Binder design against pyridoxal phosphate homeostasis protein

The target was pyridoxal phosphate homeostasis protein from Bacillota.

Target sequence: MTEKSLNETEQEYAERMRDLEENLKVVRAKIEEAAVKSGRSPEEITLLAATKTVPVPVINRAIELGVSHIGENRVQELCDKLPLLSPCDRQFIGHLQTNKVKFLIGQVSLIQSVDNEKLAKEISRLSLQNKTTTNVLIEVNIGHEENKSGVLPEKLSELLEKVSCMPGISVRGLMAIPPVCDRPEDAMPYFSRMREYYVDIKAKRMDNILMDYLSMGMSSDYAQAILCGANMVRVGSSLFGPRKYQIL

Starting binder: GLTRDEEFDRRLRARLAGRNPESKRFLEQAAARVRSKRLSVDQQMRFLRAALAVHIAAQRRERRRRRR

A model of the two together, with the target as the first chain:
């Protein structure tokens, strides 16, 4: 790395750190506004910073600025970051292969991407082996998109029944990523459908199933998701910017 | 050949060269924390470089706030 390249990178970081502080204020203001419009207090909404591709020192700065929850999409990236992350609530929000579950047990407070029985069984098995309970959300393929993650809505009840019988795993709510939409409001029918599932399941009072979280809404549509009942939103580019940080 | 600690020390010295005293103190403190972690030298150096950049940015913001 040349000296000129280092100076340019340091100047870019200075600009982006100013942006981060301002962006956090804007995101919080929009969350507050949407929460109030939905009839809730802002404290009922959890902001989770989606930190994929973000260097640890930038994440730690965000934590210093008041971010309390972060989510990672890739197991190896999370593992590489863990030794240097400042204290915070750490969650896993990306696709999880069964052979990588062992790296997450005891390391995260929540796995949001459980969408099949095989994955849930592995989480259960490893949690028992480590004498702990792992909290999860069930990811729903709300758009019925053939090559996407998530349990189909028609199979959701069946999956919940199976998981409710598993020791060492505790379902704490639902997660969704709707299809890509042209406008943020175009996602609202999907968010509303997720809210219906959330309410219906909560009313059943199933053993080992607690509907504490409805995790939906990302940079383009978190306000709309909150208006439709989300209480956890996963914001990446609106906080950290759309460009990846340069590696020095 | 060099051990991991010797390679890390060599790269750290290169990064300290020409830095002002505050940046040197910051890097030395951050290096002490990162050396105790099971990370590759490349991961350690990537962390230190980004950490310094974030540190410099925070110091510039603090100075602007104090001038008010």
């Amino acid at each position: 790395m040349t000296e000129k390249s280092l100076n340019e990178t340091e100047q870019e970081y200075a600009e982006r750190m100013r942006d981060l502080e301002e962006n956090l204020k804007v995101v919080r203001a929009k969350i507050e506004e949407a929460a109030v419009k939905s009839g809730r207090s802002p404290e009922e909404i959890t902001l989770l910073a989606a930190t994929k591709t973000v260097p640890v020192p930038v994440i730690n700065r965000a934590i210093e600025l008041g971010v309390s929850h972060i989510g990672e999409n890739r197991v190896q990236e999370l593992c590489d970051k863990l030794p240097l992350l400042s204290p915070c609530d750490r969650q896993f929000i990306g696709h999880l292969q069964t052979n990588k579950v062992k790296f997450l047990i005891g390391q995260v407070s929540l796995i949001q991407s459980v969408d099949n029985e095989k994955l849930a069984k592995e989480i259960s098995r490893l949690s028992l082996q480590n004498k702990t309970t792992t909290n999860v959300l069930i990811e729903v393929n709300i758009g019925h998109e053939e090559n996407k993650s998530g349990v189909l809505p028609e199979k959701l009840s069946e999956l919940l029944e199976k998981v409710s019988c598993m020791p060492g795993i505790s379902v704490r709510g639902l997660m969704a990523i709707p299809p890509v939409c042209d406008r943020p409001e175009d996602a609202m029918p999907y968010f509303s459908r997720m809210r219906e599932y959330y309410v219906d399941i909560k009313a059943k009072r199933m053993d080992n199933i607690l509907m504490d979280y409805l995790s939906m809404g990302m940079s383009s549509d978190y306000a709309q998701a909150i208006l439709c009942g989300a209480n956890m939103v996963r914001v990446g580019s609106s906080l950290f910017g759309p460009r990846k940080y340069q590696i020095l | 050949g060099l051990t991991r600690d010797e390679e890390f020390d060599r790269r750290l010295r290169a990064r300290l060269a020409g830095r002002n005293p505050e940046s040197k103190r910051f890097l030395e403190q951050a290096a002490a924390r990162v050396r105790s972690k099971r990370l590759s030298v490349d991961q350690q150096m990537r962390f230190l470089r980004a950490a310094l950049a974030v540190h410099i940015a925070a110091q510039r913001r603090e100075r602007r706030r104090r001038r008010r």

All structures and binding outcomes here were predicted, and none was measured.

With K37->Q + R46->E + R49->K, predicted binding was far looser than for the starting design. Binder K37 had rested on target P83, R46 on I247, and R49 on L248, whose backbone it also hydrogen-bonded. The variant could not be placed reliably on the target, so neither the charge reversal nor the other edits could be singled out. The start remained the working design.

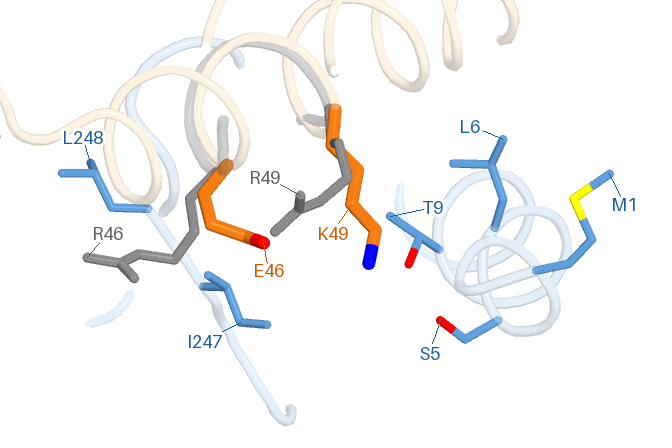
R49->K and R46->E near target T9, I247 and L248, with old side chains gray, new ones orange and target residues blue. Here and below, any dashes link polar atoms that lie close in one sampled model; only those that persist from model to model count as bonds in the text.

A50->Q + A58->V greatly improved predicted binding. Both sites lie in the binder's third helix. Q50 kept the alanine's packing on target Y13 and P57 and extended it to P55, while V58 reached target R61, which A58 had not steadily touched. Binder R61 also gained target R18. The larger side chains probably filled spare room, outweighing the loss of contacts from binder R46 and R49 to the target's tail and from V54 to target R61. Both edits entered the working design.

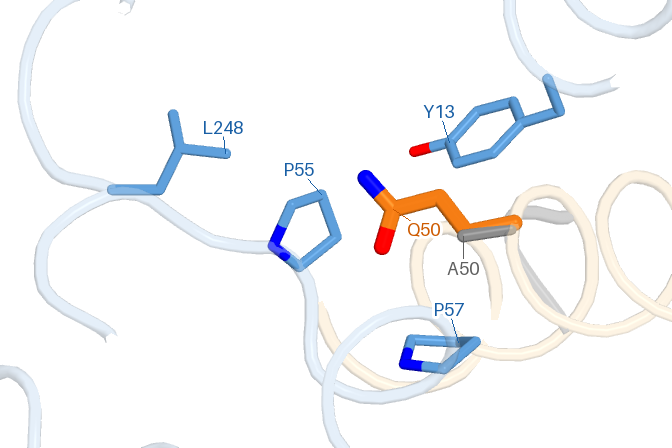
A50->Q beside target Y13, P55, P57 and L248.

The model indicated that R61->L strengthened the interface. Late in the third helix, the binder's arginine had packed on target R18 and formed a salt bridge with E21. Leucine gave up the bridge, kept R18 and added M17. Nonpolar packing seemed to be worth more here than the ion pair, and removing a positive charge beside R18 may also have helped. The edit was kept.

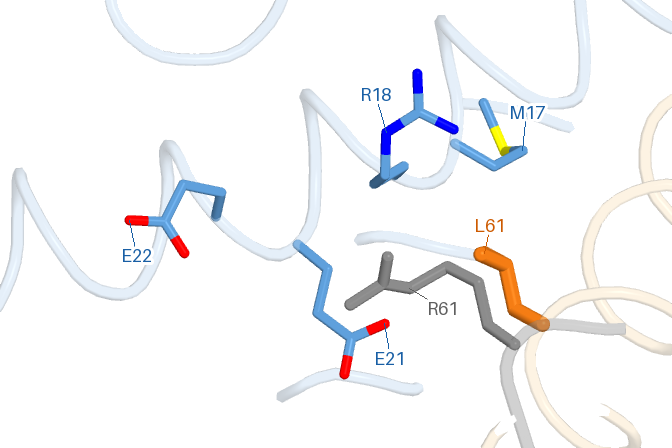
R61->L beside target M17, R18, E21 and E22.

Under R19->H + V58->D, the predicted interface became much weaker. Binder R19, in a loop, had formed a salt bridge with target E10, whereas histidine made no lasting contact. D58 replaced the valine's packing on target R61 with a salt bridge. That new pair evidently did not make up for the losses, though the cost could not be divided between the edits. Neither was kept.

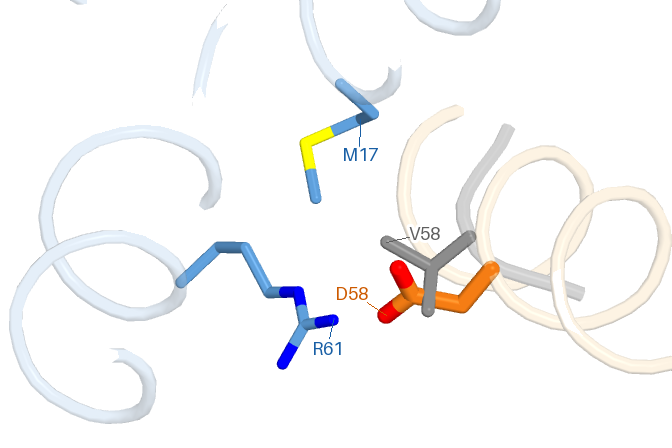
V58->D beside target M17 and R61.

With N20->S + Q43->Y + Q44->L, binding was predicted to be better. In the third helix, binder Q43 had hydrogen-bonded to target D80; tyrosine instead packed on both D80 and L84, offering a broad ring to the leucine. Binder positions 20 and 44 had no consistent target contact before or after. Y43 was therefore the likeliest contributor, though it was not tested alone. All three edits joined the working design.

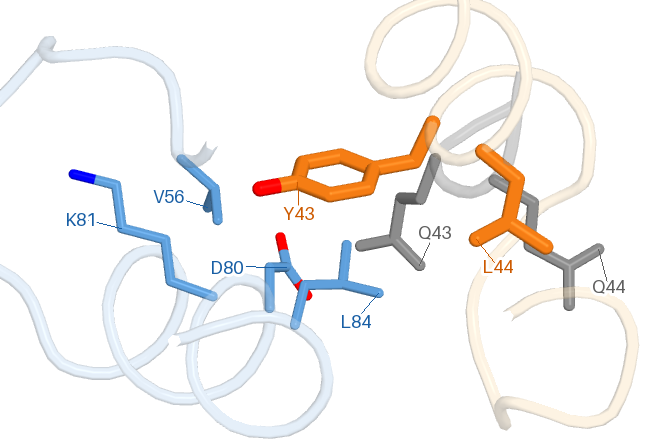
Q43->Y and Q44->L near target V56, D80, K81 and L84.

Predicted affinity fell sharply after V58->Y. Tyrosine still packed on target R61, as valine had. Elsewhere, binder K37 lost target P83 and R46 gained L248, suggesting that the large ring shifted how the binder sat, although these contacts did little to explain so large a drop. V58 stayed.

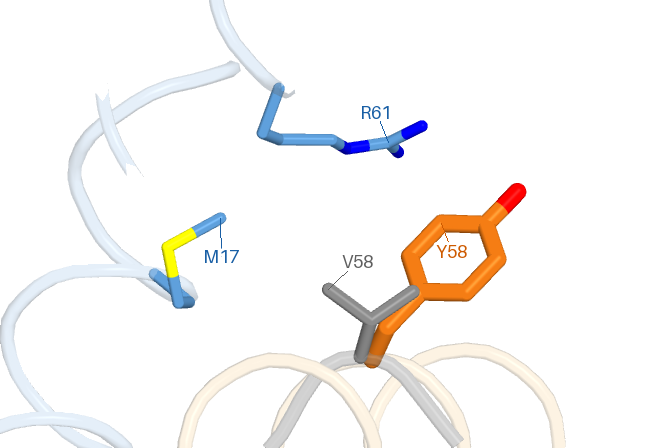
V58->Y beside target M17 and R61.

Introducing Q50->E left predicted binding about level. Glutamate, close to glutamine in size and shape, preserved the packing on target Y13, P55 and P57 and added a hydrogen bond to Y13. The bond brought no clear gain, perhaps because it was offset by the cost of partly burying a charge. The working design kept Q50.

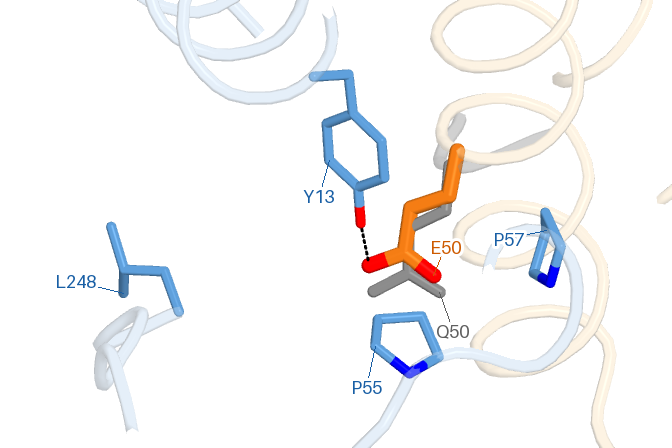
Q50->E beside target Y13, P55, P57 and L248.

F47->M + A53->G + R65->K worsened predicted binding. All three lie in the third helix. Binder F47 had covered target V56, P57 and L84, and methionine lost V56. A53 had packed on E10 and Y13, while glycine, which also tends to destabilize helices, only grazed Y13. K65 gained a salt bridge to E21, which arginine had scarcely reached, and binder K37 lost P83. Thinner packing plausibly outweighed the bridge, and the variant was dropped.

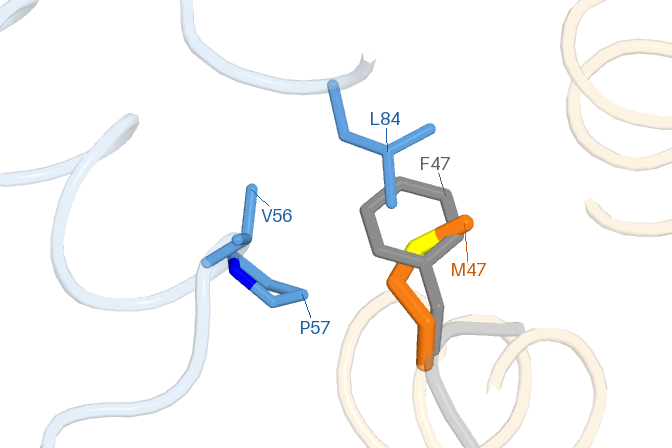
F47->M beside target V56, P57 and L84.

According to the model, F47->W + V58->N weakened the interface. Tryptophan retained the phenylalanine's partners, target V56, P57 and L84, and asparagine still lay against target R61. Only binder K37's contact with P83 disappeared, so the contacts gave little explanation. Extra bulk at 47 or polarity at 58 could have been responsible. Neither edit was adopted.

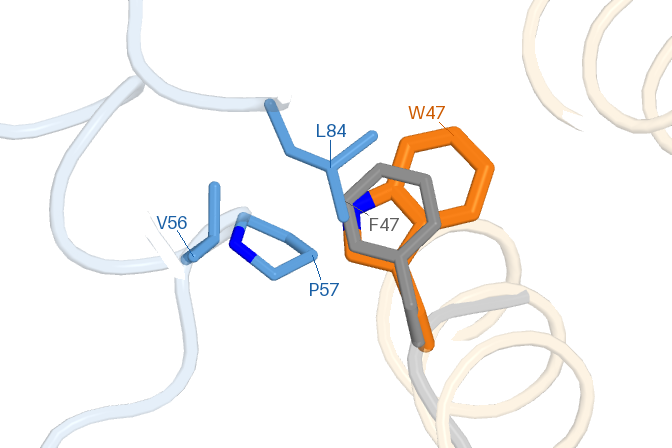
F47->W beside target V56, P57 and L84.

Under L39->W, the modelled interface became far weaker. Binder L39, in the loop before the third helix, had packed on target D80, P83 and L84. Tryptophan lost L84, and binder Y43 and I56 lost D80 and E10 respectively. Those wider losses suggested that the ring was too bulky for this corner and disturbed the helix's seating. L39 was retained.

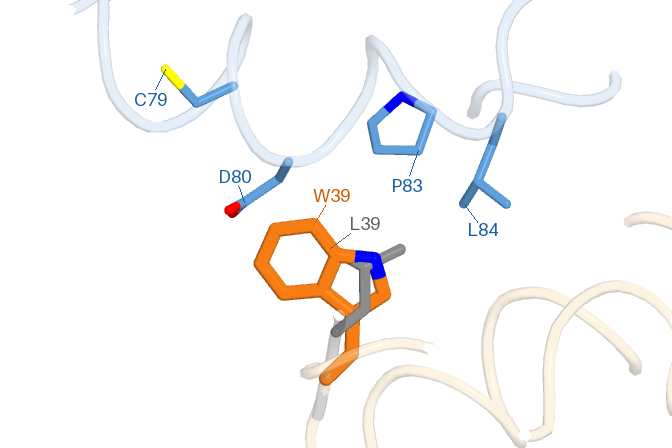
L39->W beside target C79, D80, P83 and L84.

With L39->A + R49->F + Q50->M, predicted binding was much worse. Alanine gave up all of the leucine's contacts. Binder R49 had by now settled on target M1 and T9, and phenylalanine added L6. M50 kept the glutamine's partners and added L248, while binder L44 reached L84. The added nonpolar contacts did not help overall; the emptied loop site was a plausible cause, but was not isolated. The variant was discarded.

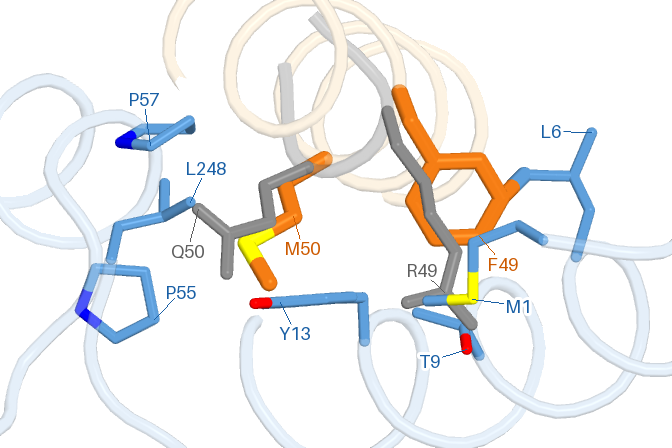
Q50->M and R49->F near target M1, L6, T9, Y13, P55, P57 and L248.

Expected affinity decreased steeply following F47->E + V54->N. Binder F47 had covered target V56, P57 and L84, and V54, two helical turns along, had packed on Y13, M17 and P57. No dependable bound arrangement emerged for the variant. Putting charged and polar groups against this largely hydrophobic surface probably undermined the center of the interface. The working design was unchanged.

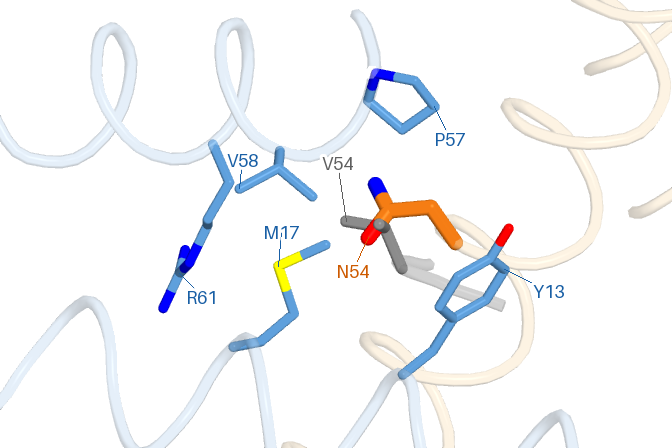
V54->N beside target Y13, M17, P57, V58 and R61.

Introducing L61->I gave essentially steady predicted binding. Isoleucine packed on target M17 and R18 just as leucine had, and binder R65 came near the like charge of target K25 at no evident net cost. The site appeared to accept either branched nonpolar shape. L61 stayed.

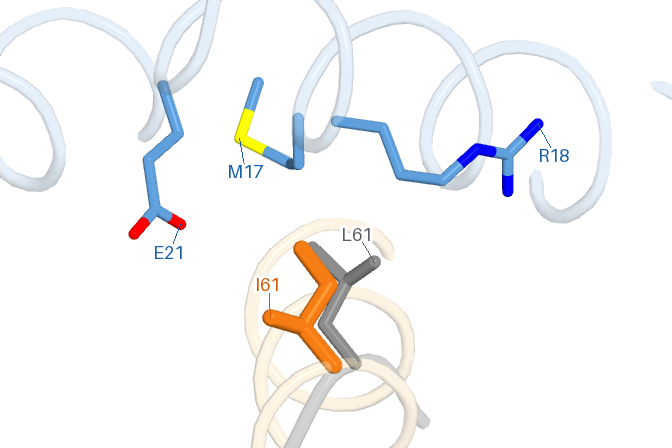
L61->I beside target M17, R18 and E21.

For R60->M, predicted binding was much the same as for the working design. Binder R60, in the third helix, had only brushed target A14, and methionine made no persistent contact. The position seemed to contribute little to the interface, and the edit was not taken up.

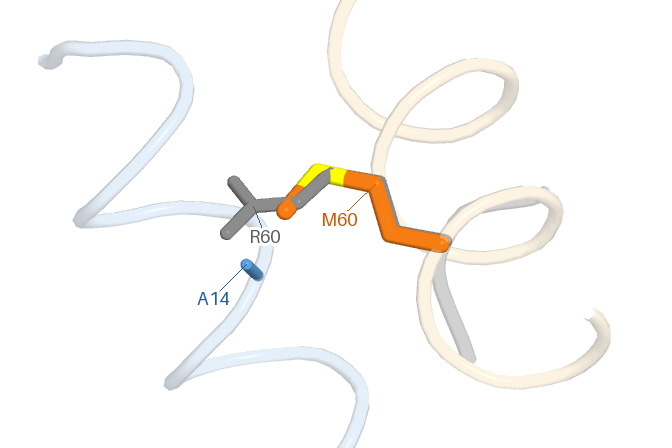
R60->M near target A14.

The model suggested that L39->V + F47->Y + R49->K left the interface about as strong as before. Valine held target P83 but lost D80 and L84, tyrosine kept V56, P57 and L84, and lysine kept T9 but lost M1. Meanwhile binder K37 and L44 picked up L84, and R60 reached L6. Each edit preserved the general character of its side chain, and neighbors may have compensated for the smaller valine. With no gain, the working design stood.

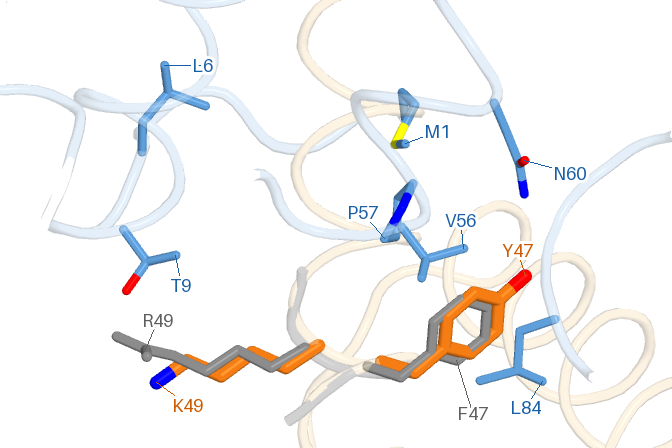
F47->Y and R49->K near target M1, L6, T9, V56, P57, N60 and L84.

Under L39->E + Q50->Y, the computed interface became much weaker. The contacts of binder L39 with target D80, P83 and L84, and of Q50 with Y13, P55 and P57, gave way to an uncertain placement. Glutamate may have been repelled by D80, or tyrosine may have been too large for the space by the prolines. Both edits were rejected.

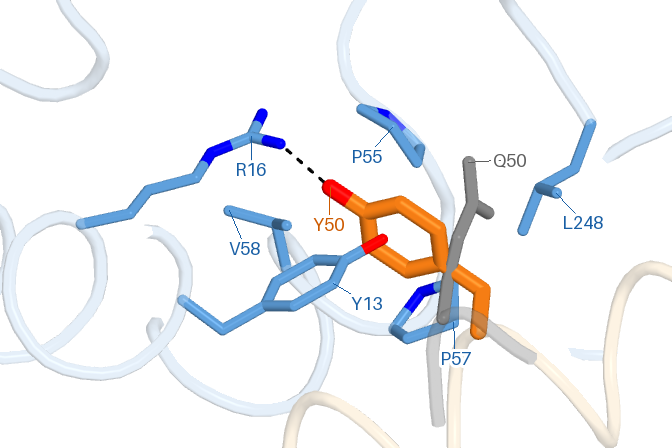
Q50->Y beside target Y13, R16, P55, P57, V58 and L248.

With R19->F + F47->I + R49->A, predicted binding was far worse. The edits removed the charge that paired with target E10, the aromatic ring over V56, P57 and L84, and the long side chain on M1 and T9. The model found no convincing way to seat this variant, so the separate effects remained unknown, and it was set aside.

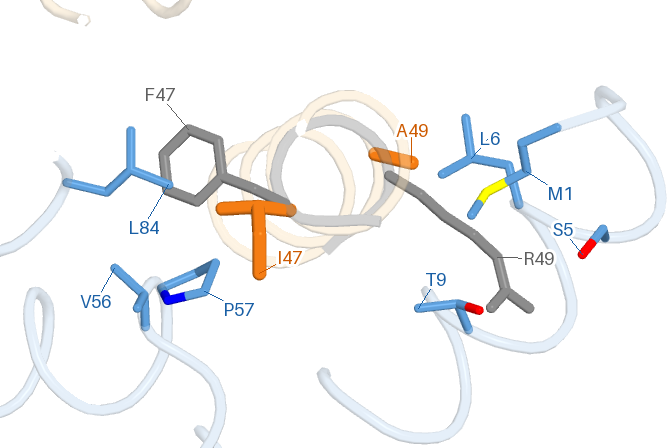
F47->I and R49->A near target M1, S5, L6, T9, V56, P57 and L84.

The best design overall carried N20->S + Q43->Y + Q44->L + A50->Q + A58->V + R61->L. It was predicted to bind far better than the start, with a confidently modelled interface.

Final binder: GLTRDEEFDRRLRARLAGRSPESKRFLEQAAARVRSKRLSVDYLMRFLRQALAVHIAVQRLERRRRRR

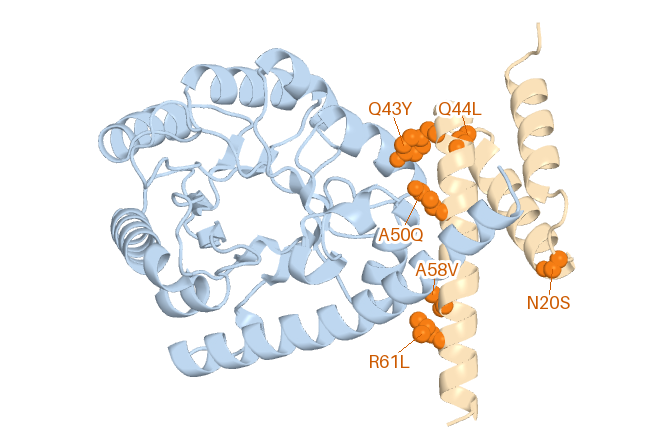
The final complex, with the target pale blue, the binder pale orange and side chains that differ from the start as orange spheres.

The predictions favor a binder that lays its third helix across target Y13, M17, P57 and L84, mainly through packing. At the center, they favor phenylalanine or perhaps tyrosine at binder 47, glutamine or glutamate at 50, and valine at 54, among the small alanines at 51, 53 and 57. At one end, binder 58 suits a compact nonpolar residue such as valine against target R61, and binder 61 suits leucine or isoleucine against M17 and R18. At the other, target D80, P83 and L84 are best served by leucine or possibly valine at binder 39, probably helped by tyrosine at 43. Binder R19's salt bridge to target E10 appears worth keeping, although it was only ever removed alongside other edits. Binder 49 tolerated lysine in one combination, and 60 accepted methionine.

The clearest things to avoid in these predictions are tryptophan at binder 39 and tyrosine at 58. Combined edits also argue, less directly, against alanine or glutamate at 39, a nonaromatic residue at 47, and polar residues at 54 or 58. No variant that added a salt bridge or hydrogen bond improved predicted binding, so the predictions favor well-fitted packing over extra polar contacts.